# Mutating a minibinder against a Bacillales MazG-like protein

The target was an NTP pyrophosphohydrolase MazG-like domain-containing protein from Bacillales, possibly a single domain of it. Its site was mostly helical, covering residues from Y24 to E44 along with E84, D87, Y91 and the loop residue W17.

Target sequence: MKELQSFMREYQKEMGWEISDENYARSRDSLLNNYMLLTTEVAEVAEELRKAFNLVREYAEEGMDEELAFQLASDQVKEELGKELADCLAYLIKFYNFFGIDLEESFYGKMDEVRKRRNKDGSLAEK

Starting binder, 64 residues: MSEERRREALARNPRAIAILGPVVDTLTQDEWAEITAIMLAVSADPRVTDEEALRQLRDLVARR

Structure prediction before any mutation:
Amino acid sequence: MKELQSFMREYQKEMGWEISDENYARSRDSLLNNYMLLTTEVAEVAEELRKAFNLVREYAEEGMDEELAFQLASDQVKEELGKELADCLAYLIKFYNFFGIDLEESFYGKMDEVRKRRNKDGSLAEK
Amino acid sequence: MSEERRREALARNPRAIAILGPVVDTLTQDEWAEITAIMLAVSADPRVTDEEALRQLRDLVARR
Repeated sequence: MKELQSFMREYQKEMGWEISDENYARSRDSLLNNYMLLTTEVAEVAEELRKAFNLVREYAEEGMDEELAFQLASDQVKEELGKELADCLAYLIKFYNFFGIDLEESFYGKMDEVRKRRNKDGSLAEK
Repeated sequence: MSEERRREALARNPRAIAILGPVVDTLTQDEWAEITAIMLAVSADPRVTDEEALRQLRDLVARR
């Protein structure tokens, strides 16, 4: 993850897409803008999921087994879904870079915290 | 994201920022959740127009 974060830092510089750190008012507006752009990317992910579910319904209406239908639908959306998920990750990394947060340390630290809670209190139903 | 949808978001967002910017540092958790729902709806539902989303943001600010 450190290499990915470093790549994105240089990429953001190259493209002129860094969240503004000029002053509070500029940073505030830039953070809000990038939050709203992230919500648009989440909606694009939802749109790809909707396409997959619609394909399953169409195949099943033609008599296809539902599990096979989902396999075919998944294969059809996989490439574009991967691009939309990459866009989401890119926007998330802009926030990490603006606030100077180490992505790898933050992520694994949080996952360890969640693991410890589950071990104490039993299984959480997050599946 | 399609180039068209990206261009639409980039045209819409400055208008949303103009509405929200003056109050953003005092927004409550519930107001942030409402803003998130509005922005998701305008992005995800083609029946929701930019003007409707912006009207909802203005109404949120006016209720304060």

No binder here was made or assayed; all structures and binding effects were computed. Below, residues belong to the binder unless labelled as the target's.

## M to T at position 1, A to H at position 9

Due to these mutations, the predicted interaction was undermined relative to the starting design. M1 had rested against target T40, E41 and E44, its backbone hydrogen-bonding to target E84 and D87, while A9 had grazed target L37 and T40. The variant could not be placed reliably, leaving its contacts unknown.

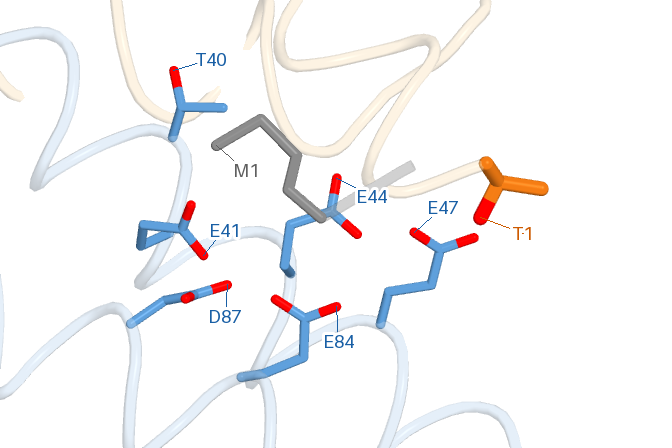
M (gray) to T (orange) at position 1, overlaid on the earlier pose, with target T40, E41 and E44 (blue). The close-ups each come from a single predicted structure, whose polar contacts are dashed; a bond that most other predictions lack is treated as absent in the text.

## M to R at position 1, L to Y at position 10

This variant's predicted affinity seemed about the same as that of the running best, and it was not kept. R1 only brushed target E44, while Y10 retained leucine's contact with target L37. New salt bridges from R6 to target E41 and D87, and a hydrogen bond from S2 to target E84, may have offset losing methionine.

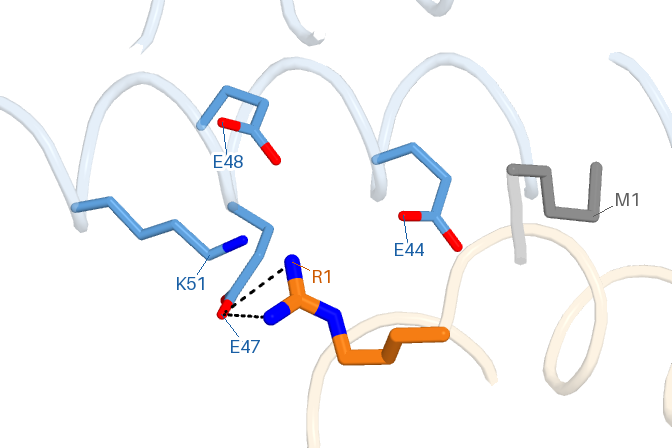
M to R at position 1, with the old binder overlaid on the new pose, near target E44.

## R to H at position 5, N to F at position 13

These mutations were predicted to make the binder bind far worse. R5 had formed salt bridges with target E44 and E47, and N13 had hydrogen-bonded to target N33. No dependable pose emerged, but mostly neutral histidine and nonpolar phenylalanine were plausibly poor substitutes in those roles.

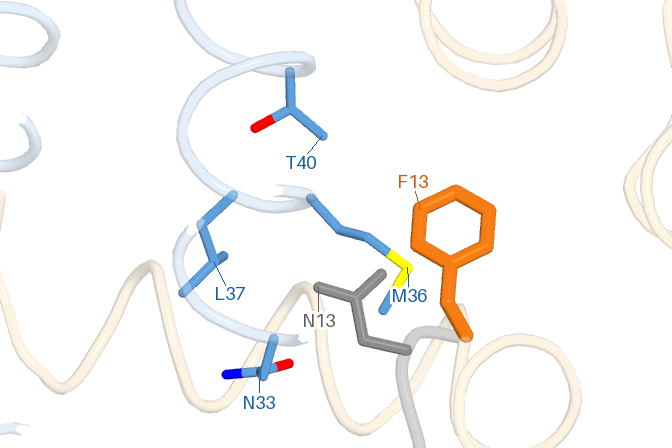
N to F at position 13, with target N33 and M36.

## G to N at position 21, A to G at position 44

This pair amounted to a predicted improvement and became the running best. Where glycine had hardly reached the target, N21 hydrogen-bonded to target D29, a natural partner for an amide. G44 stayed peripheral, near target A43 and E47. R6 also gained contact with target W17, and V24 replaced L20 against target L32. Neither mutation could be credited alone.

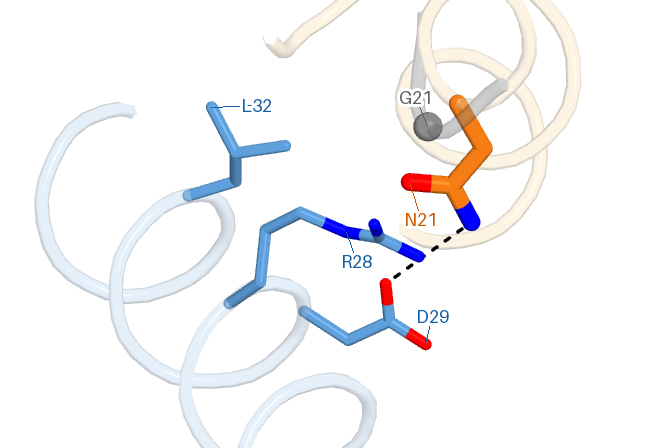
G to N at position 21, with target R28 and D29.

## R to Y at position 6, V to A at position 24

Placed in the running best, these mutations shifted modelled binding unfavorably. R6 had lain against target W17; Y6 lay on target L37 instead, and L10 lost its contact there, suggesting competition for that surface. The smaller A24 reached target R28 but no longer target L32.

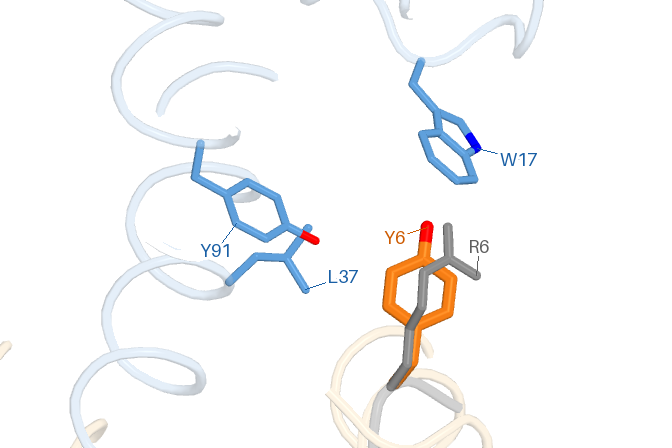
R to Y at position 6, with target W17, L37 and Y91.

## I to F at position 17, S to A at position 43

With this pair, the computed interaction was severely undermined, and no trustworthy pose remained. I17 had nestled among target D29, L32, N33 and M36, where a ring may have been too bulky. Alanine also lacked the hydroxyl with which S43 had presumably made its hydrogen bond to target T40.

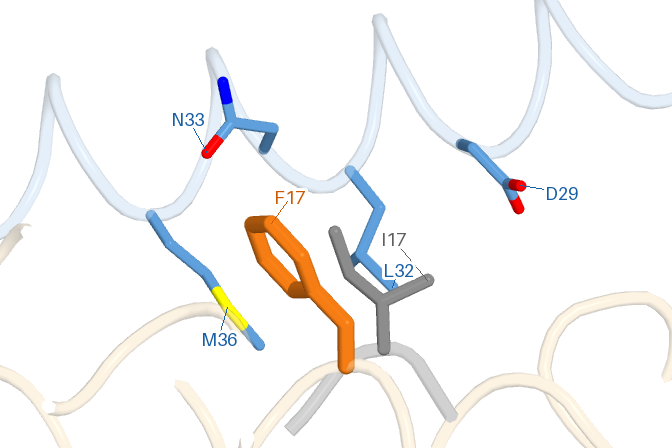
I to F at position 17, with target D29, L32, N33 and M36.

## A to K at position 16, N to E at position 21

Predicted affinity appeared far lower than that of the running best. A16 had sat against target M36, and N21 had bonded to target D29. The new pose was uncertain, but lysine may have crowded a nonpolar contact, and glutamate may have repelled the aspartate.

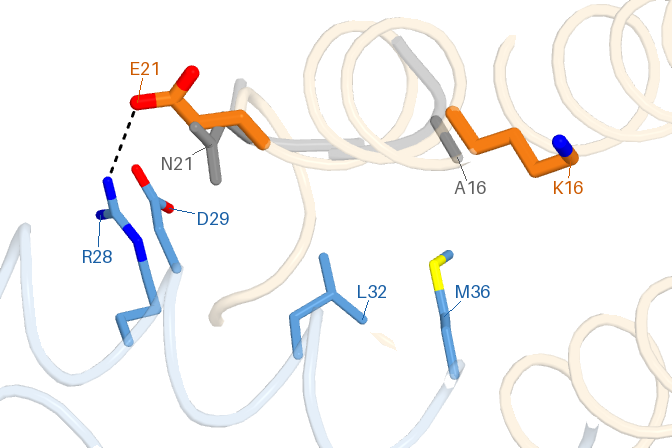
A to K at position 16 and N to E at position 21, with target M36 and D29.

## L to I at position 10, V to L at position 24

The binder was expected to bind worse with these mutations. I10 lost leucine's hold on target L37, perhaps because it branches nearer the backbone, while L24 kept valine's partners. D25 gained bonds to target Y24 and R28, but M1, R6 and I17 lost contacts with target D87, W17 and M36, respectively.

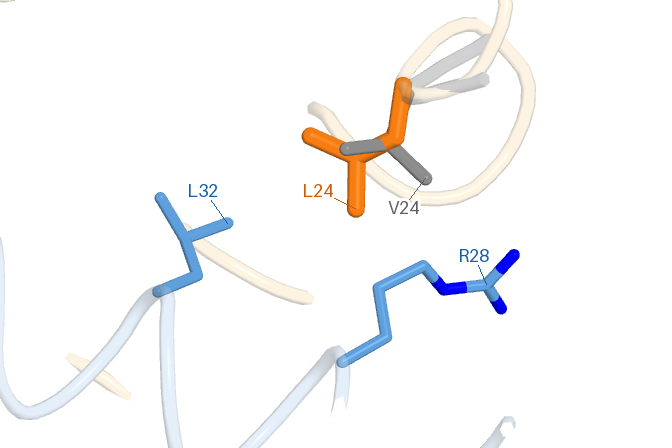
V to L at position 24, with target R28 and L32.

## Q to R at position 29, W to M at position 32

The computed result was an improvement, and both mutations were carried forward. Position 29 made no lasting target contact before or after. Tryptophan had covered target L32 and Y35, whereas the slimmer, flexible M32 met only the tyrosine. D25 gained a salt bridge to target R28, but N21 lost its bond to target D29 and V24 left target L32. These mixed changes did not clearly explain the gain.

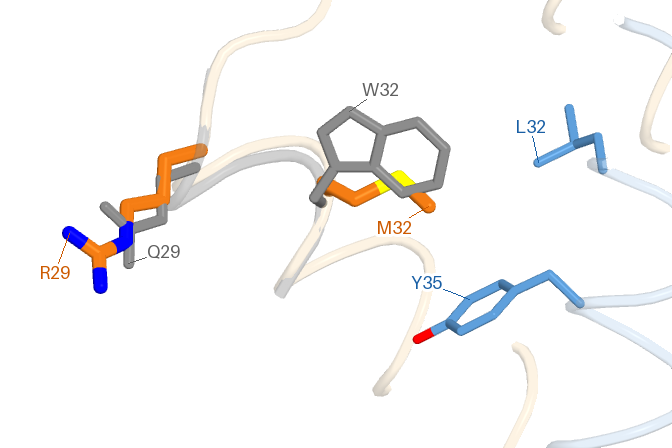
W to M at position 32 and Q to R at position 29, with target L32 and Y35.

## R to Y at position 6, V to A at position 24, revisited

In the updated running best, this pair again moved predicted binding unfavorably. Y6 only skimmed target W17, L37 and Y91, giving up arginine's firmer contact with the tryptophan. L10 once more lost target L37, while A24 stayed on target R28.

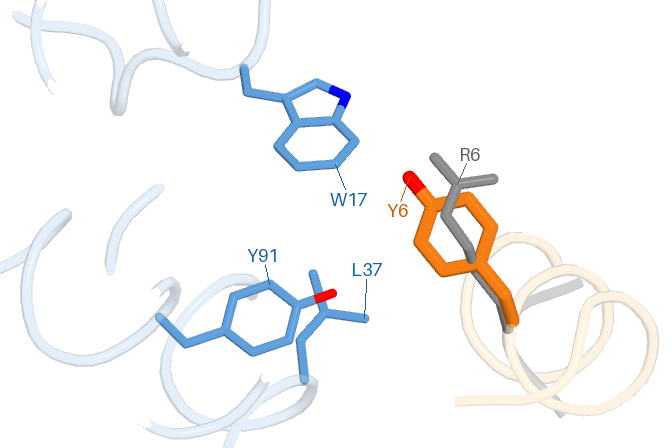
R to Y at position 6, beside target W17, L37 and Y91.

## N to G at position 21, V to A at position 24

Owing to these mutations, the modelled interaction weakened. Local contacts changed little: position 21 still grazed target R28 and D29, and position 24 still leaned on target R28. However, D25 lost its salt bridge to that arginine, a possible cause.

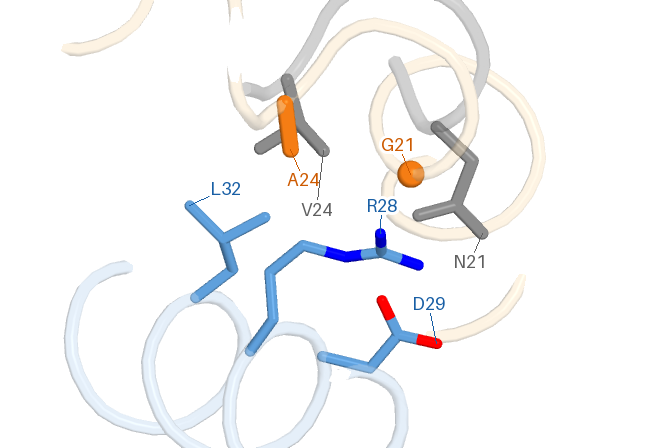
N to G at position 21 and V to A at position 24, with target R28 and D29.

## V to A at position 24, M to W at position 32

Compared with the running best, computed affinity looked far lower. A24 remained on target R28. W32 and L20 regained target L32, and N21 bonded to target D29, but hydrogen bonds from M1 to target D87 and from N13 to target N33 disappeared. Accommodating the larger ring may have disturbed those anchors.

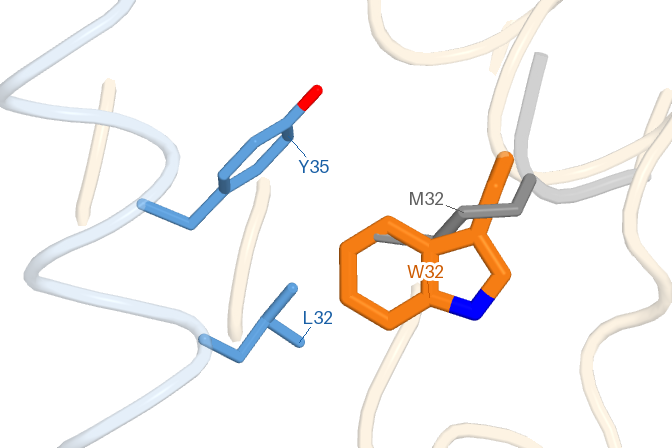
M to W at position 32, with target L32 and Y35.

## P to A at position 14, V to A at position 24

These mutations were predicted to make the binder bind better, and both were kept. Position 14 had no stable target contact in either form, A24 stayed on target R28, and N21 recovered its bond to target D29. Replacing proline may have relaxed the first helix. Because A24 had also appeared in losing variants, A14 was the likelier contributor, though it was never tried alone.

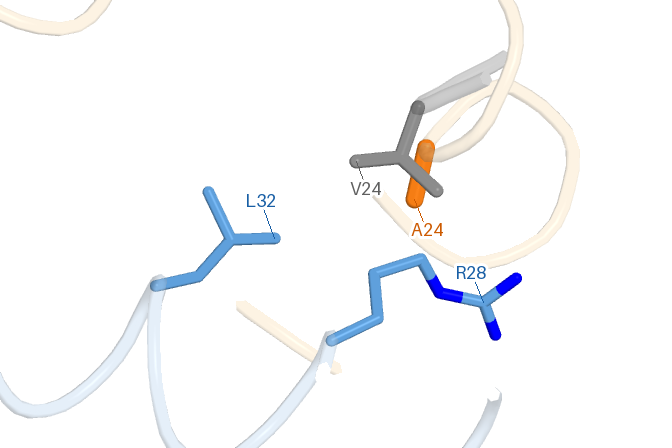
V to A at position 24, with target R28 and L32.

## A to P at position 24, L to I at position 40

The prediction for this pair was a large setback. L40 had fitted against target T39 and V42, whereas I40 merely brushed target T39 and A43, suggesting that shape mattered beyond hydrophobicity. P24 kept the contact with target R28 but may have constrained the loop, and N21 lost its bond to target D29.

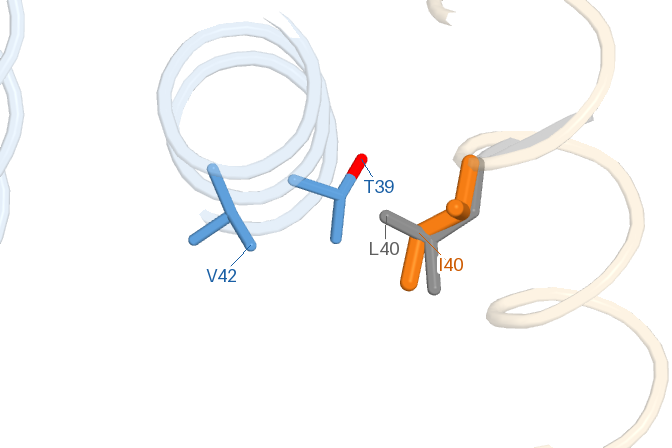
L to I at position 40, with target T39 and V42.

## N to G at position 13, M to R at position 32

Introduced into the running best, these mutations shifted predicted binding sharply for the worse. N13 had hydrogen-bonded to target N33, including its backbone, and touched target M36; M32 had lain on target Y35. The pose was unresolved, but removing the amide or adding charge at a packing site could each have hurt.

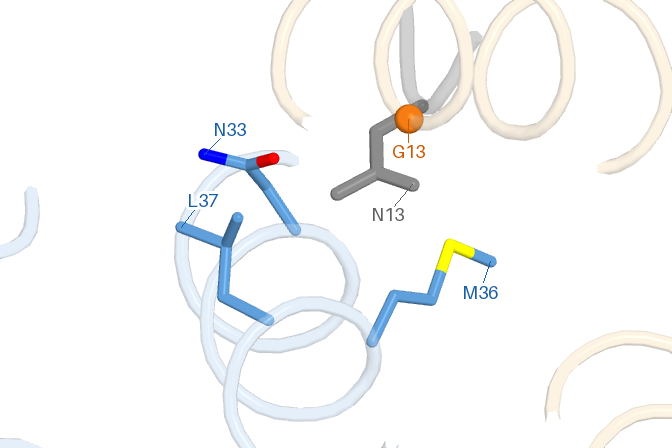
N to G at position 13, overlaid on the earlier pose, with target N33 and M36.

## M to N at position 1, N to V at position 13

Due to this pair, the predicted interaction was greatly weakened, with no reliable placement. Asparagine probably could not match methionine's reach across target T40, E41 and E44, and valine had no polar side chain to offer target N33.

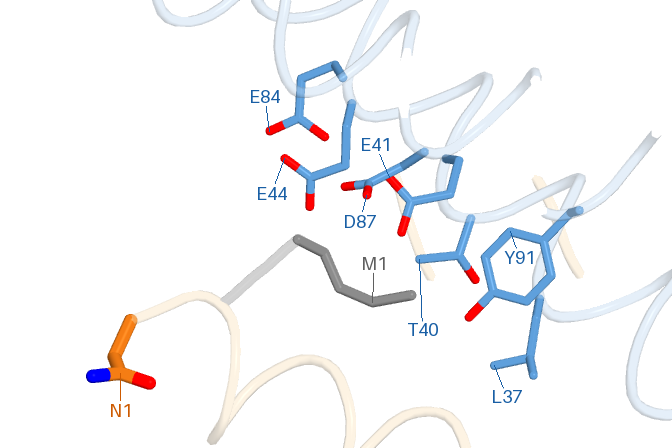
M to N at position 1, overlaid on the earlier pose, with target T40, E41 and E44.

## N to G at position 21, D to N at position 50

Modelled affinity seemed lower than that of the running best. G21 traded asparagine's bond to target D29 for a backbone bond to target R28, and position 50 stayed off the interface. R12 gained a hydrogen bond to target T40, while I17 lost target N33. Flexible glycine may have loosened the first helix.

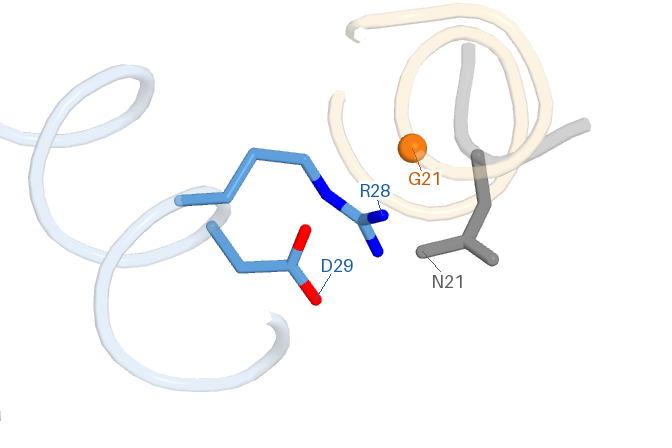
N to G at position 21, with target R28 and D29.

## L to E at position 10, M to W at position 32

With these mutations, the binder was computed to bind far worse. E10 still met target L37, but set a charge against a hydrophobic side chain, a likely penalty. W32 and L20 regained target L32, while N21 lost its bond to target D29. R6 left target W17 and hydrogen-bonded to target Y91.

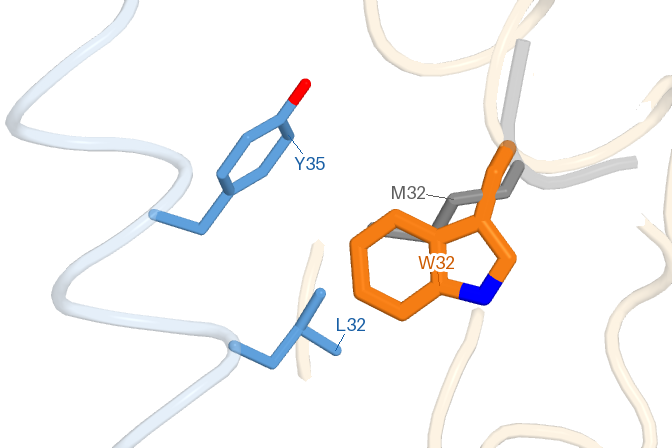
M to W at position 32, beside target L32 and Y35.

## The overall best and what the target favored

The best design, predicted to bind far better than the start, carried P to A at position 14, G to N at 21, V to A at 24, Q to R at 29, W to M at 32 and A to G at 44.

Final sequence: MSEERRREALARNARAIAILNPVADTLTRDEMAEITAIMLAVSGDPRVTDEEALRQLRDLVARR

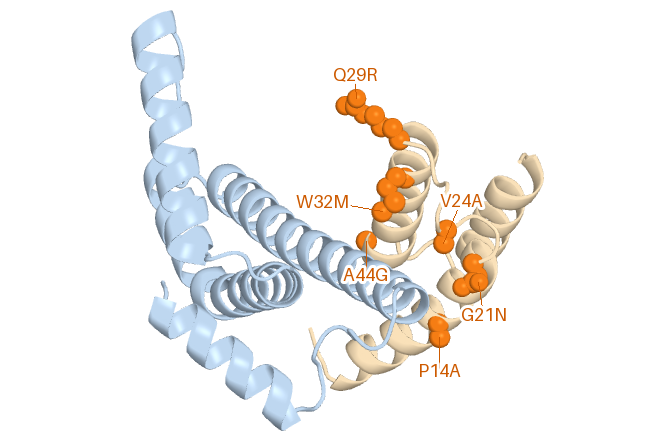
The final complex, with the target pale blue, the binder pale orange and side chains differing from the start as orange spheres.

Since mutations came in pairs, preferences at single positions remained inferences. The predictions favored a nonpolar face of well-fitted side chains: L10 on target L37, A16 and M39 on target M36, I17 against target D29 and N33, flexible M32 on target Y35, and L40 on target T39 and V42. Around it they favored amides at 13 and 21 for target N33 and D29, hydroxyls at 36 and 43 for target Y35 and T40, and arginines at 5 and 6 for target E44 and W17. M1 covered the acidic patch around target E41, although a variant with arginine there held level.

The predictions argued against losing the amides at 13 or 21, charge at 10, 16 or 32, isoleucine at 10 or 40, and aromatic bulk at 6, 17 or 32, even where it added contacts.